# Fitting a nanobody to small, acid-soluble spore protein I

A helical surface that mixes oily, amide and charged side chains sets a binder two tasks. It must cover the nonpolar groups closely, and it must offer new hydrogen bonds to any polar groups it takes away from water. Our site, on small, acid-soluble spore protein I from Bacillaceae, is such a surface, and our binder is a nanobody of 123 residues.

Target sequence: MNFNLRQAVLNNVTGSSQQQLEQTIVDAIQRNEEKMLPGLGVLFEVFWQHAEEQEKQHMLQTLETGLKQ

Starting nanobody: EVQLVESGGGLVQPGGSLRLSCAASGFWSIFGALGWFRQAPGQEREFVALIRRKDGSTDYSDSARGRFTISRDNAKNTVYLQMNSLKPEDTGVYFCAATSPLAGGFDTDPLYWGQGTQVTVSS

Co-folded model of the target and the binder:
Amino acid sequence: MNFNLRQAVLNNVTGSSQQQLEQTIVDAIQRNEEKMLPGLGVLFEVFWQHAEEQEKQHMLQTLETGLKQ
Amino acid sequence: EVQLVESGGGLVQPGGSLRLSCAASGFWSIFGALGWFRQAPGQEREFVALIRRKDGSTDYSDSARGRFTISRDNAKNTVYLQMNSLKPEDTGVYFCAATSPLAGGFDTDPLYWGQGTQVTVSS
Repeated sequence: MNFNLRQAVLNNVTGSSQQQLEQTIVDAIQRNEEKMLPGLGVLFEVFWQHAEEQEKQHMLQTLETGLKQ
Repeated sequence: EVQLVESGGGLVQPGGSLRLSCAASGFWSIFGALGWFRQAPGQEREFVALIRRKDGSTDYSDSARGRFTISRDNAKNTVYLQMNSLKPEDTGVYFCAATSPLAGGFDTDPLYWGQGTQVTVSS
């Protein structure tokens, strides 16, 4: 954690539209490159910090279901 | 699928100028920074210049600073490298390159590469 990856990712994506975010997320998942995983984590952190409780619960239900399979 | 297509290379005399273009297909939003590397015969690829997609900030190698200018045209999804005061040591294949905004860095490990365009500077 010696260079500021969180801040670098945030600087790159701040101000993105929903469409731009979707394109970036889908590309990262489809490429399956390990070096993109921390960036996906930064996006998840932003979601968690800004989401309402109901949004968090729906996401947790989806994760729980996906992880049981 | 993402493709980067370079053009504008050629033969030029020392002191001359060339303008390279890199057209990006696909979604512009999947890039964090775009830029240029070059490779002389028998050498490793070396960084030349980059431009960040979001804010347009740039960085240059020491050999490029003052002589080369990187720019972009967002409407055309194109990045340009204006090369002035060319020297024989600038000869090589120039590659357009890009990385994801989720990877954080450009200059050590770009994820996307073009096929390259030849630049030859000779008298």

All structures and binding outcomes here are computed predictions, and none comes from an experiment. Each candidate is built on the reference, the best design so far, and its substitutions carry forward only if it improves on that reference. Residues belong to the binder unless marked as the target's. Numbering is sequential along each chain and follows no antibody scheme.

## 1. S29->Q, S100->D and Y112->W

Should S29->Q in CDR1, with S100->D and Y112->W in CDR3, make binding worse than at the start?

Prediction: Yes, worse. Neither design has a reliable placement on the target, so contacts cannot tell us why.

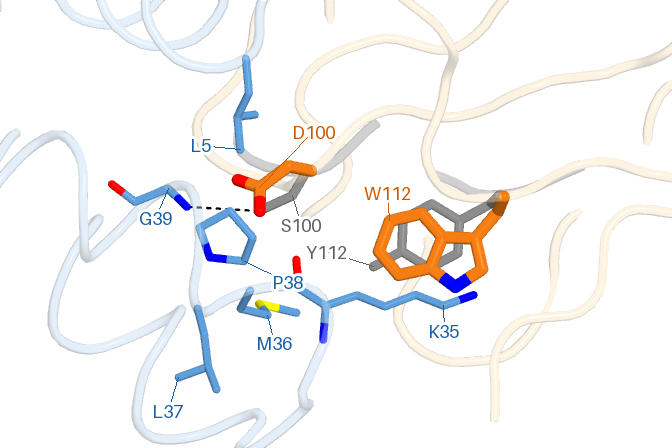
Y112->W and S100->D near target K35 and M36, with the old binder laid onto the new pose, old side chains gray, new ones orange and target residues blue. Here and below, any dashes link polar atoms that lie close in one sampled model; the text counts only contacts that most of the models share.

## 2. S100->G and D109->A

Are S100->G and D109->A in CDR3 worth making?

Prediction: Probably not, as binding is expected to fall. The loop gives up a hydroxyl and a negative charge, but with the pose still uncertain we cannot link either to a contact.

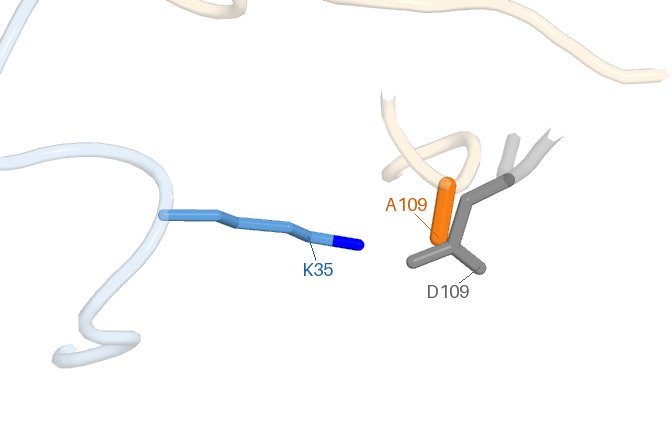
D109->A near target K35.

## 3. I30->Y and P101->Y

What do I30->Y in CDR1 and P101->Y in CDR3 mean for target engagement?

Prediction: Probably weaker engagement. Tyrosines offer broad surfaces for packing, yet no dependable pose emerges to explain the result.

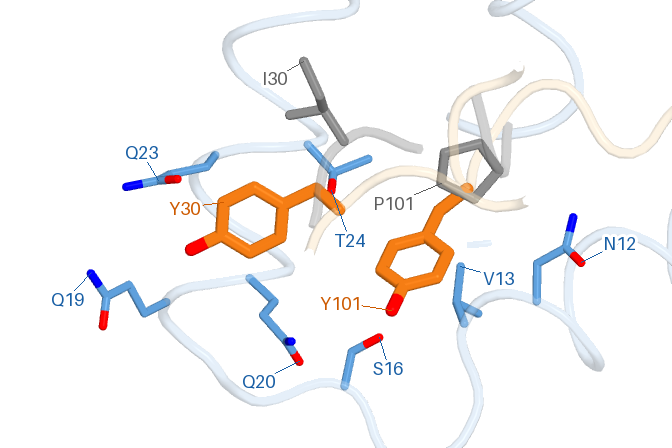
P101->Y and I30->Y near target N12, Q20 and T24.

## 4. G32->A and A103->L

What affinity change should we expect from G32->A in CDR1 and A103->L in CDR3?

Prediction: An increase, making this the reference. A credible pose now appears. A32 rests against target N12, while L103 hydrogen bonds to that asparagine through its backbone and lies against target K35 and M36. Leucine reaches farther than alanine and plausibly suits the methionine and the lysine's hydrocarbon stem, though either substitution could be responsible.

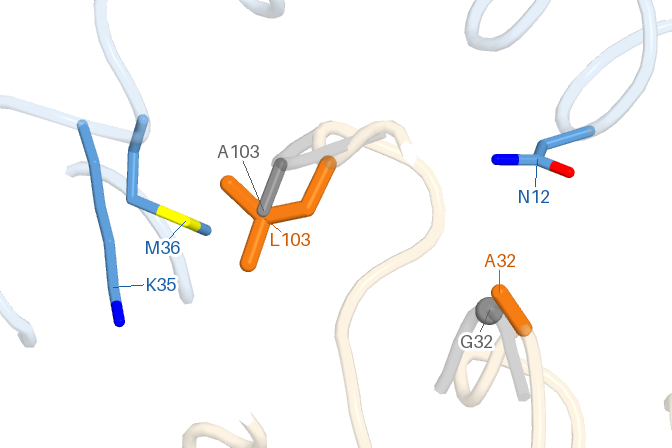
A103->L and G32->A with target N12, K35 and M36.

## 5. P101->T and G104->Y

After P101->T and G104->Y in CDR3, how well does the nanobody bind?

Prediction: Probably about as well as before. T101 keeps the backbone hydrogen bond to target N12 but loses proline's packing against target V13 and T24. Y104 covers target M1 and L5, where glycine made little contact. Elsewhere, S29 gains a hydrogen bond and R53 loses one, so gains and losses may cancel.

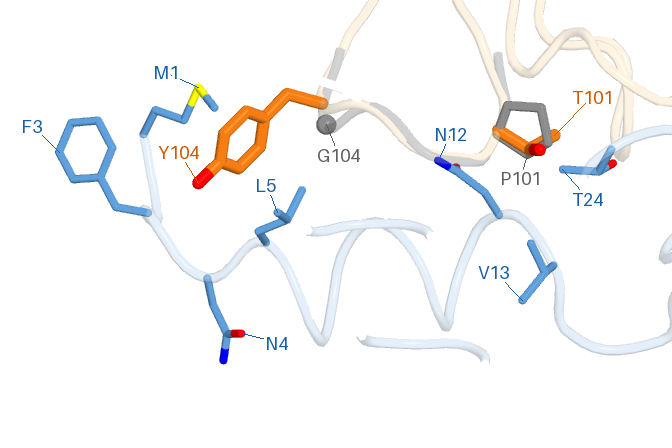
P101->T and G104->Y with target M1, L5, N12 and T24.

## 6. I30->L and L111->Q

Should a candidate with I30->L in CDR1 and L111->Q in CDR3 bind worse than the reference?

Prediction: No, about the same. L30 meets target Q23 and D27 just as isoleucine does. Q111 lets go of target M36 but retains the backbone hydrogen bond to target R31, suggesting that leucine's side chain is dispensable here.

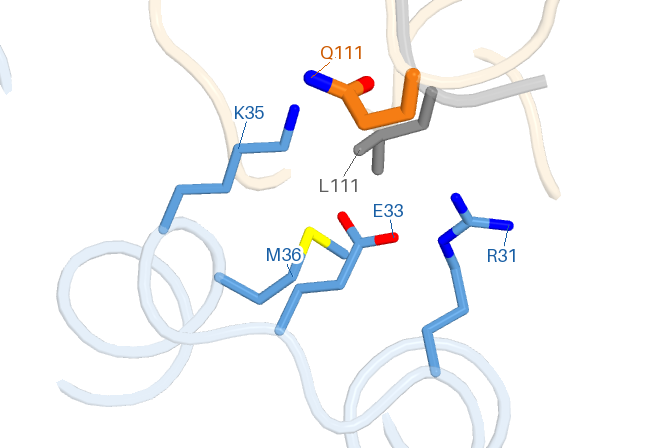
L111->Q with target R31, K35 and M36.

## 7. L103->G and P110->V

Is it worth trying L103->G and P110->V in CDR3?

Prediction: Probably not, since binding should weaken. Glycine has no side chain to lay against target K35 and M36, and both position 103 and R53 lose hydrogen bonds to target N12. V110 adds a backbone hydrogen bond to target K35 where proline had no lasting contact, apparently too little to compensate.

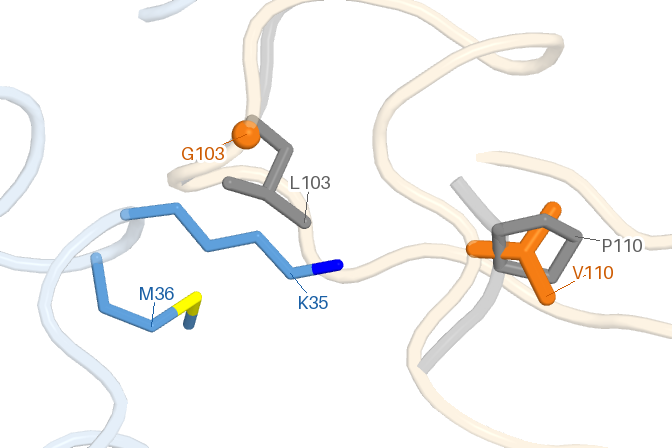
L103->G and P110->V with target K35 and M36.

## 8. S29->G, R53->S and L103->F

How does engagement respond to S29->G, R53->S and L103->F, one in each CDR?

Prediction: It probably weakens. In the reference, S29 hydrogen bonds to target Q20, R53 bonds to the backbone of target N12, and L103 covers target K35 and M36. With all three replaced, the pose becomes unreliable, and we cannot single out a cause.

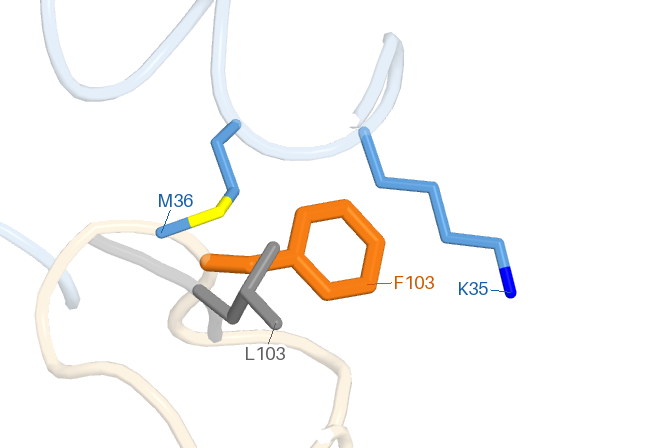
L103->F with target K35 and M36.

## 9. K54->N and G104->H

What is the expected affinity change for K54->N in CDR2 with G104->H in CDR3?

Prediction: None to speak of. The shorter N54 still hydrogen bonds to the backbone of target N11, but loses lysine's contacts with target T14 and N12. H104, like glycine, only grazes target L5 and A8. Lysine's extra reach seems to count for little.

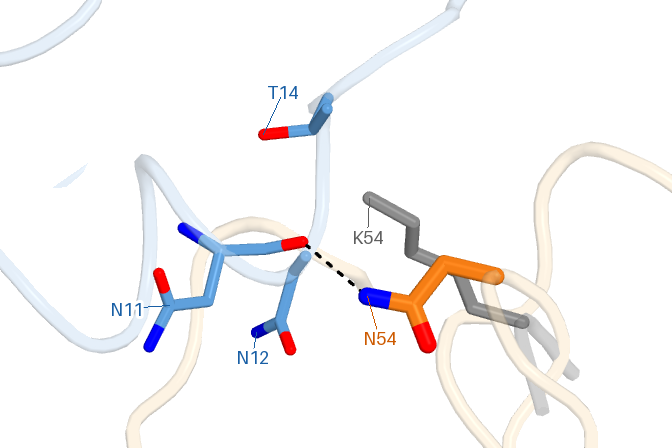
K54->N with target N11, N12 and T14.

## 10. S100->H, L111->S and Y112->W

With S100->H, L111->S and Y112->W in CDR3, how well does this candidate bind?

Prediction: Probably far better than before, and it becomes the reference. Where S100 only brushes target M36, H100 fits against target T24, A28 and M36 and hydrogen bonds to target D27. A flat ring with polar nitrogens plausibly suits this mixed patch.

S111 sheds leucine's packing but keeps the backbone bond to target R31. W112 loses tyrosine's hydrogen bond to target D27 and its packing on target R31. Meanwhile, binder F27 settles against target D27. Histidine offers the most visible explanation, but the three effects are not separated.

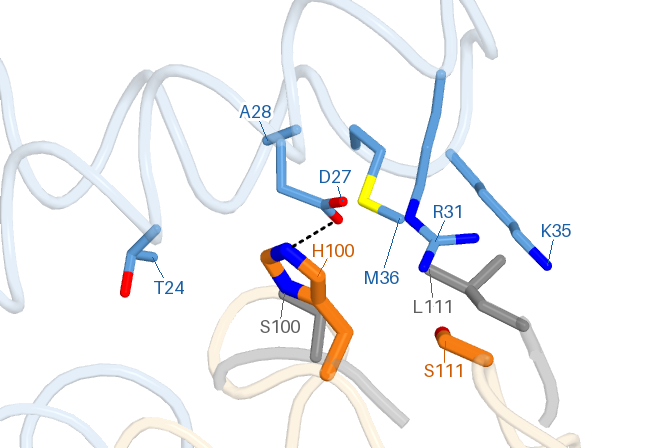
S100->H and L111->S with target T24, D27, A28, R31 and M36.

## 11. S29->Q, P101->K and G104->V

Should S29->Q in CDR1, with P101->K and G104->V in CDR3, leave binding worse?

Prediction: Yes, worse than the reference. Q29 touches target Q20 without serine's hydrogen bond. K101 trades proline's contact with target T24 for target V13 and S16, and V104 adds packing against target F3 and A8. Losing proline's stiffness may outweigh these additions, although candidate 5 tolerates threonine there.

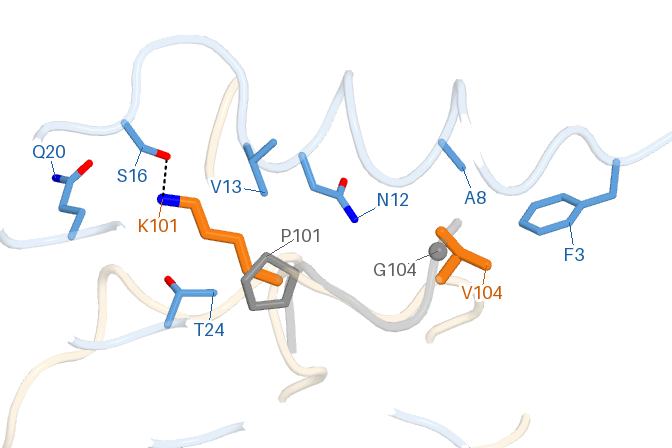
P101->K and G104->V with target F3, A8, V13, S16 and T24.

## 12. R52->D and P101->K

Would R52->D in CDR2 and P101->K in CDR3 pay off?

Prediction: Probably not, as binding is expected to fall sharply. K101 again leaves target T24 and hydrogen bonds to target S16, while S29 loses its bond to target Q20. Position 52 has no persistent target contact in either form, so any effect of its charge reversal is presumably indirect. Lysine at 101 is suspect, but contacts do not explain the size of this drop.

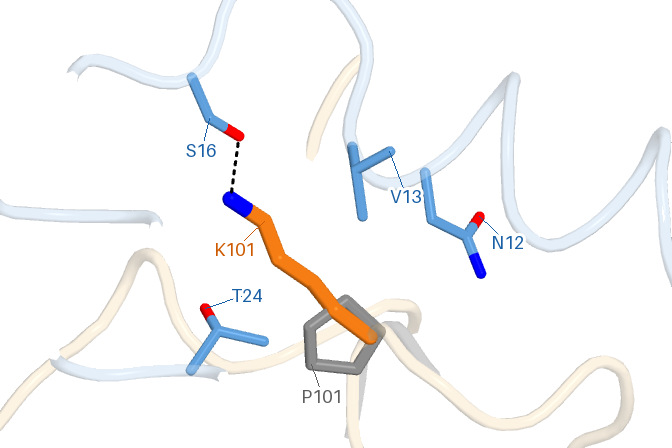
P101->K with target N12, V13, S16 and T24.

## 13. S29->G and L103->Y

What follows for engagement from S29->G in CDR1 and L103->Y in CDR3?

Prediction: Probably weaker engagement. G29 cannot make serine's hydrogen bond to target Q20, and neighbouring I30 shifts from target Q20 and Q23 to target D27. Y103 keeps target K35 but loses target M36, perhaps because a rigid ring fits less snugly than leucine.

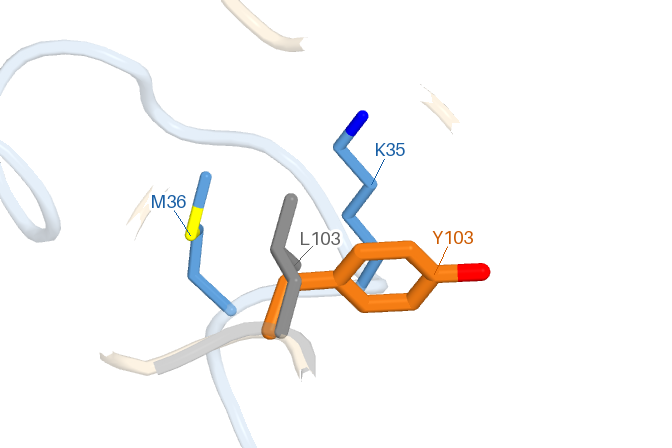
L103->Y with target K35 and M36.

## 14. L102->Q and G105->T

How should affinity change with L102->Q and G105->T in CDR3?

Prediction: A large decrease. L102 nestles among target T24, G39, L40 and L43, whereas G105 only skims target A8. The candidate has no trustworthy pose at all. A polar amide likely suits that mostly oily hollow poorly, though threonine might also disturb a turn that needs glycine.

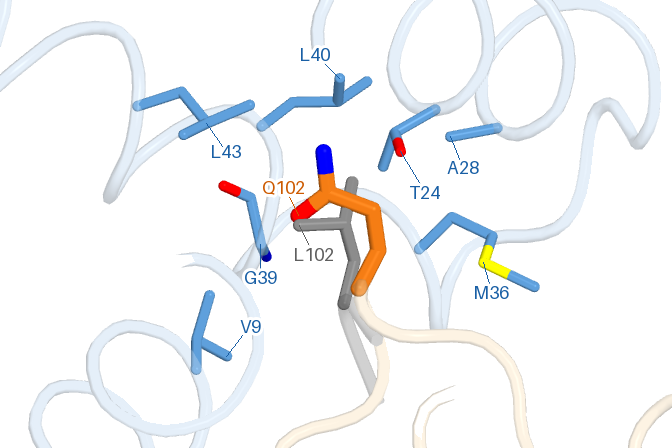
L102->Q with target T24, G39, L40 and L43.

## 15. A32->S and W112->Y

After A32->S in CDR1 and W112->Y in CDR3, how good is binding?

Prediction: Probably far poorer than before. S32 retains alanine's contact with target N12, and Y112 makes a hydrogen bond to target D27 that tryptophan lacks. S29 loses its bond to target Q20, but these small shifts hardly explain so large a fall. An added hydrogen bond does not guarantee a better design.

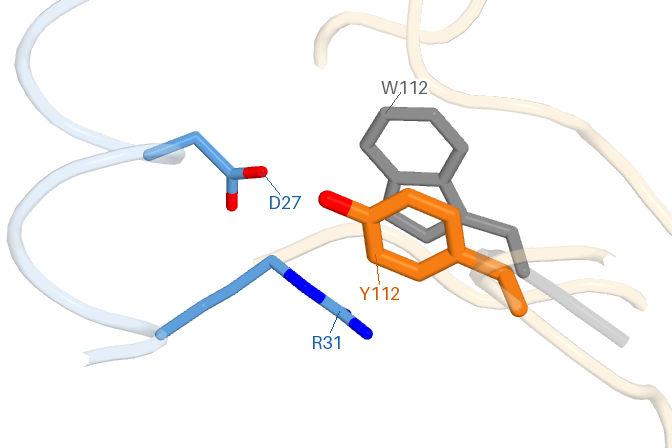
W112->Y with target D27 and R31.

## 16. A33->Q, G104->V and G105->D

Should we expect worse binding from A33->Q in CDR1 with G104->V and G105->D in CDR3?

Prediction: Yes, worse than the reference. V104 turns glancing contacts with target L5 and A8 into packing, while Q33 and D105 find no steady target partner and binder F27 leaves target D27. The cost may lie in loop shape, since three small residues grow at once.

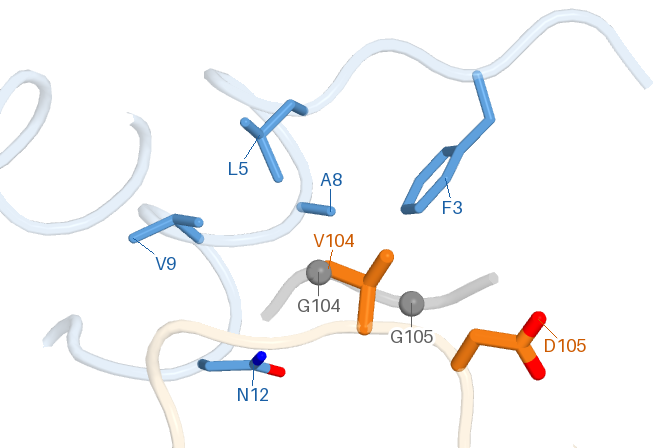
G104->V and G105->D with target L5, A8 and N12.

## 17. S111->K and W112->Y

Are S111->K and W112->Y in CDR3 worthwhile?

Prediction: Probably not, with a steep loss of binding expected. K111 loses serine's backbone bond to target R31, and D109 loses its salt bridge to target K35, possibly because the new positive charge disturbs this basic patch. Y112 again bonds to target D27. Both returns to tyrosine accompany large losses, hinting that tryptophan contributes something its sparse contacts do not reveal.

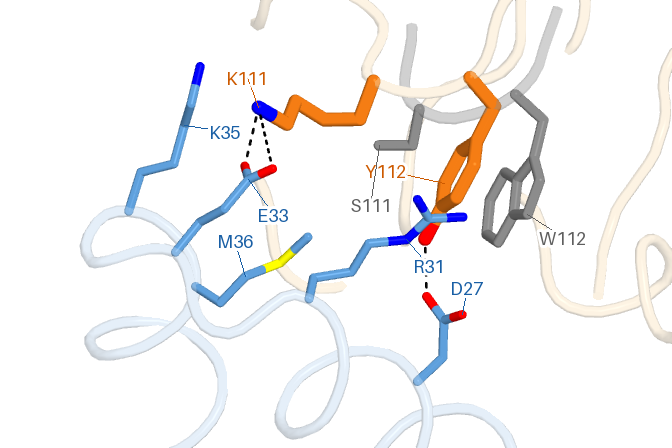
W112->Y and S111->K with target D27, R31 and K35.

## 18. S29->Q, S57->R and T108->K

What happens to engagement with S29->Q in CDR1, S57->R in CDR2 and T108->K in CDR3?

Prediction: It probably strengthens, and this candidate becomes the reference. Contacts do not explain the gain. Q29 gives up serine's hydrogen bond to target Q20, A32 eases away from target N12, and positions 57 and 108 have no lasting target contact before or after. Their added positive charge might attract the net acidic target from a distance.

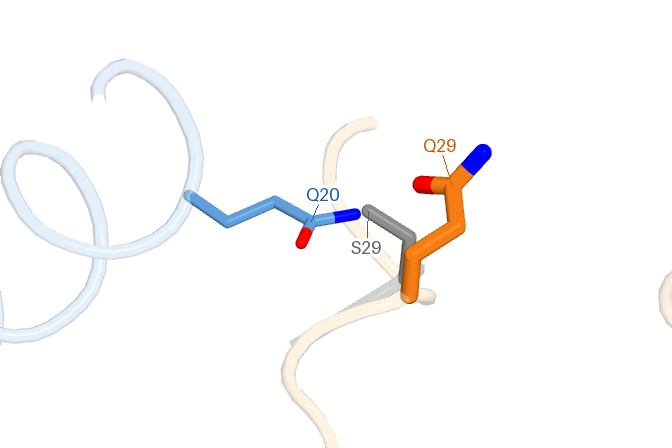
S29->Q with target Q20.

## 19. I30->L, A32->V and S111->F

What affinity change is expected from I30->L and A32->V in CDR1 with S111->F in CDR3?

Prediction: A large decrease. L30 swaps target Q20 for target Q23, and V32 presses more closely on target N12. F111 spreads over target R31, K35 and M36 but lacks serine's backbone hydrogen bond. K54 also loses contacts with target N11 and N12, and H100 with target A28, so the extra bulk may be displacing other parts of the interface.

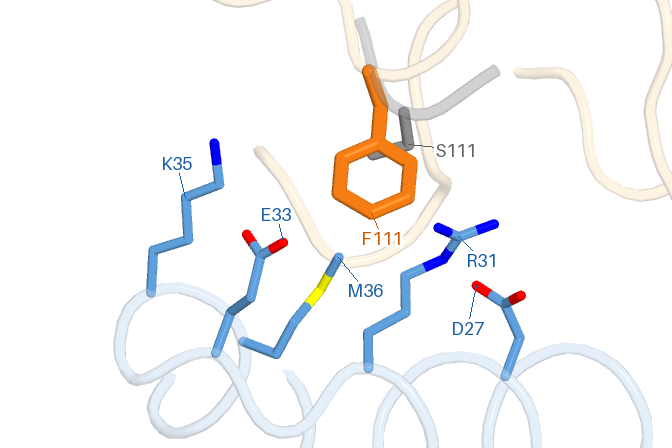
S111->F with target R31, K35 and M36.

## What this target wants

The best design is candidate 18, predicted to bind far better than the start, with moderate confidence in its interface. It carries S29->Q, G32->A, S57->R, S100->H, A103->L, T108->K, L111->S and Y112->W.

Final nanobody: EVQLVESGGGLVQPGGSLRLSCAASGFWQIFAALGWFRQAPGQEREFVALIRRKDGRTDYSDSARGRFTISRDNAKNTVYLQMNSLKPEDTGVYFCAATHPLLGGFDKDPSWWGQGTQVTVSS

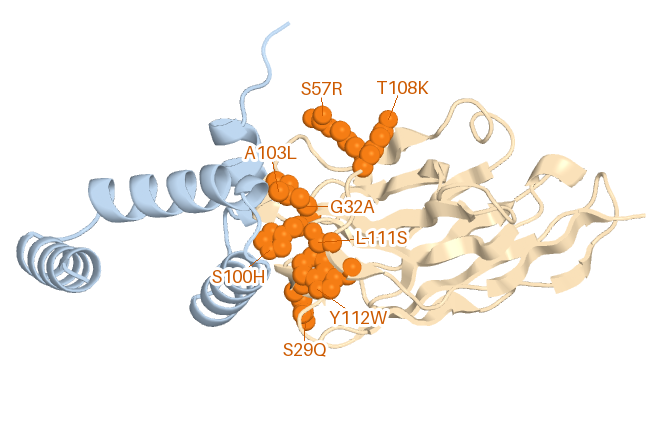
The whole final complex, with the target pale blue, the binder pale orange and side chains that differ from the start as orange spheres.

The predictions favor an interface carried by CDR3, although no substitution is tested alone. At 100, they favor a ring that can hydrogen bond to target D27 while covering target A28 and M36. Proline at 101 supplies a backbone bond to target N12. Aliphatic side chains suit the next two positions, with L102 against target T24, G39, L40 and L43, and L103 against target K35 and M36.

Farther along, the favored design pairs acidic D109 with target K35, bonds the backbone of a small S111 to target R31, and keeps tryptophan at 112. The other loops lend support, with hydrophobic F27 and I30 along target Q20, Q23 and T24, a small alanine at 32, and K54 donating hydrogen bonds to the backbone of target N11 and T14.

The same predictions argue against lysine at 101 or 111, a polar replacement at 102, glycine or aromatics at 103, tyrosine at 112, and extra bulk at 32 and 111 together. Larger residues at 104 bring no evident gain. Overall, they favor preserving the central fit of CDR3 over collecting extra contacts at its edges.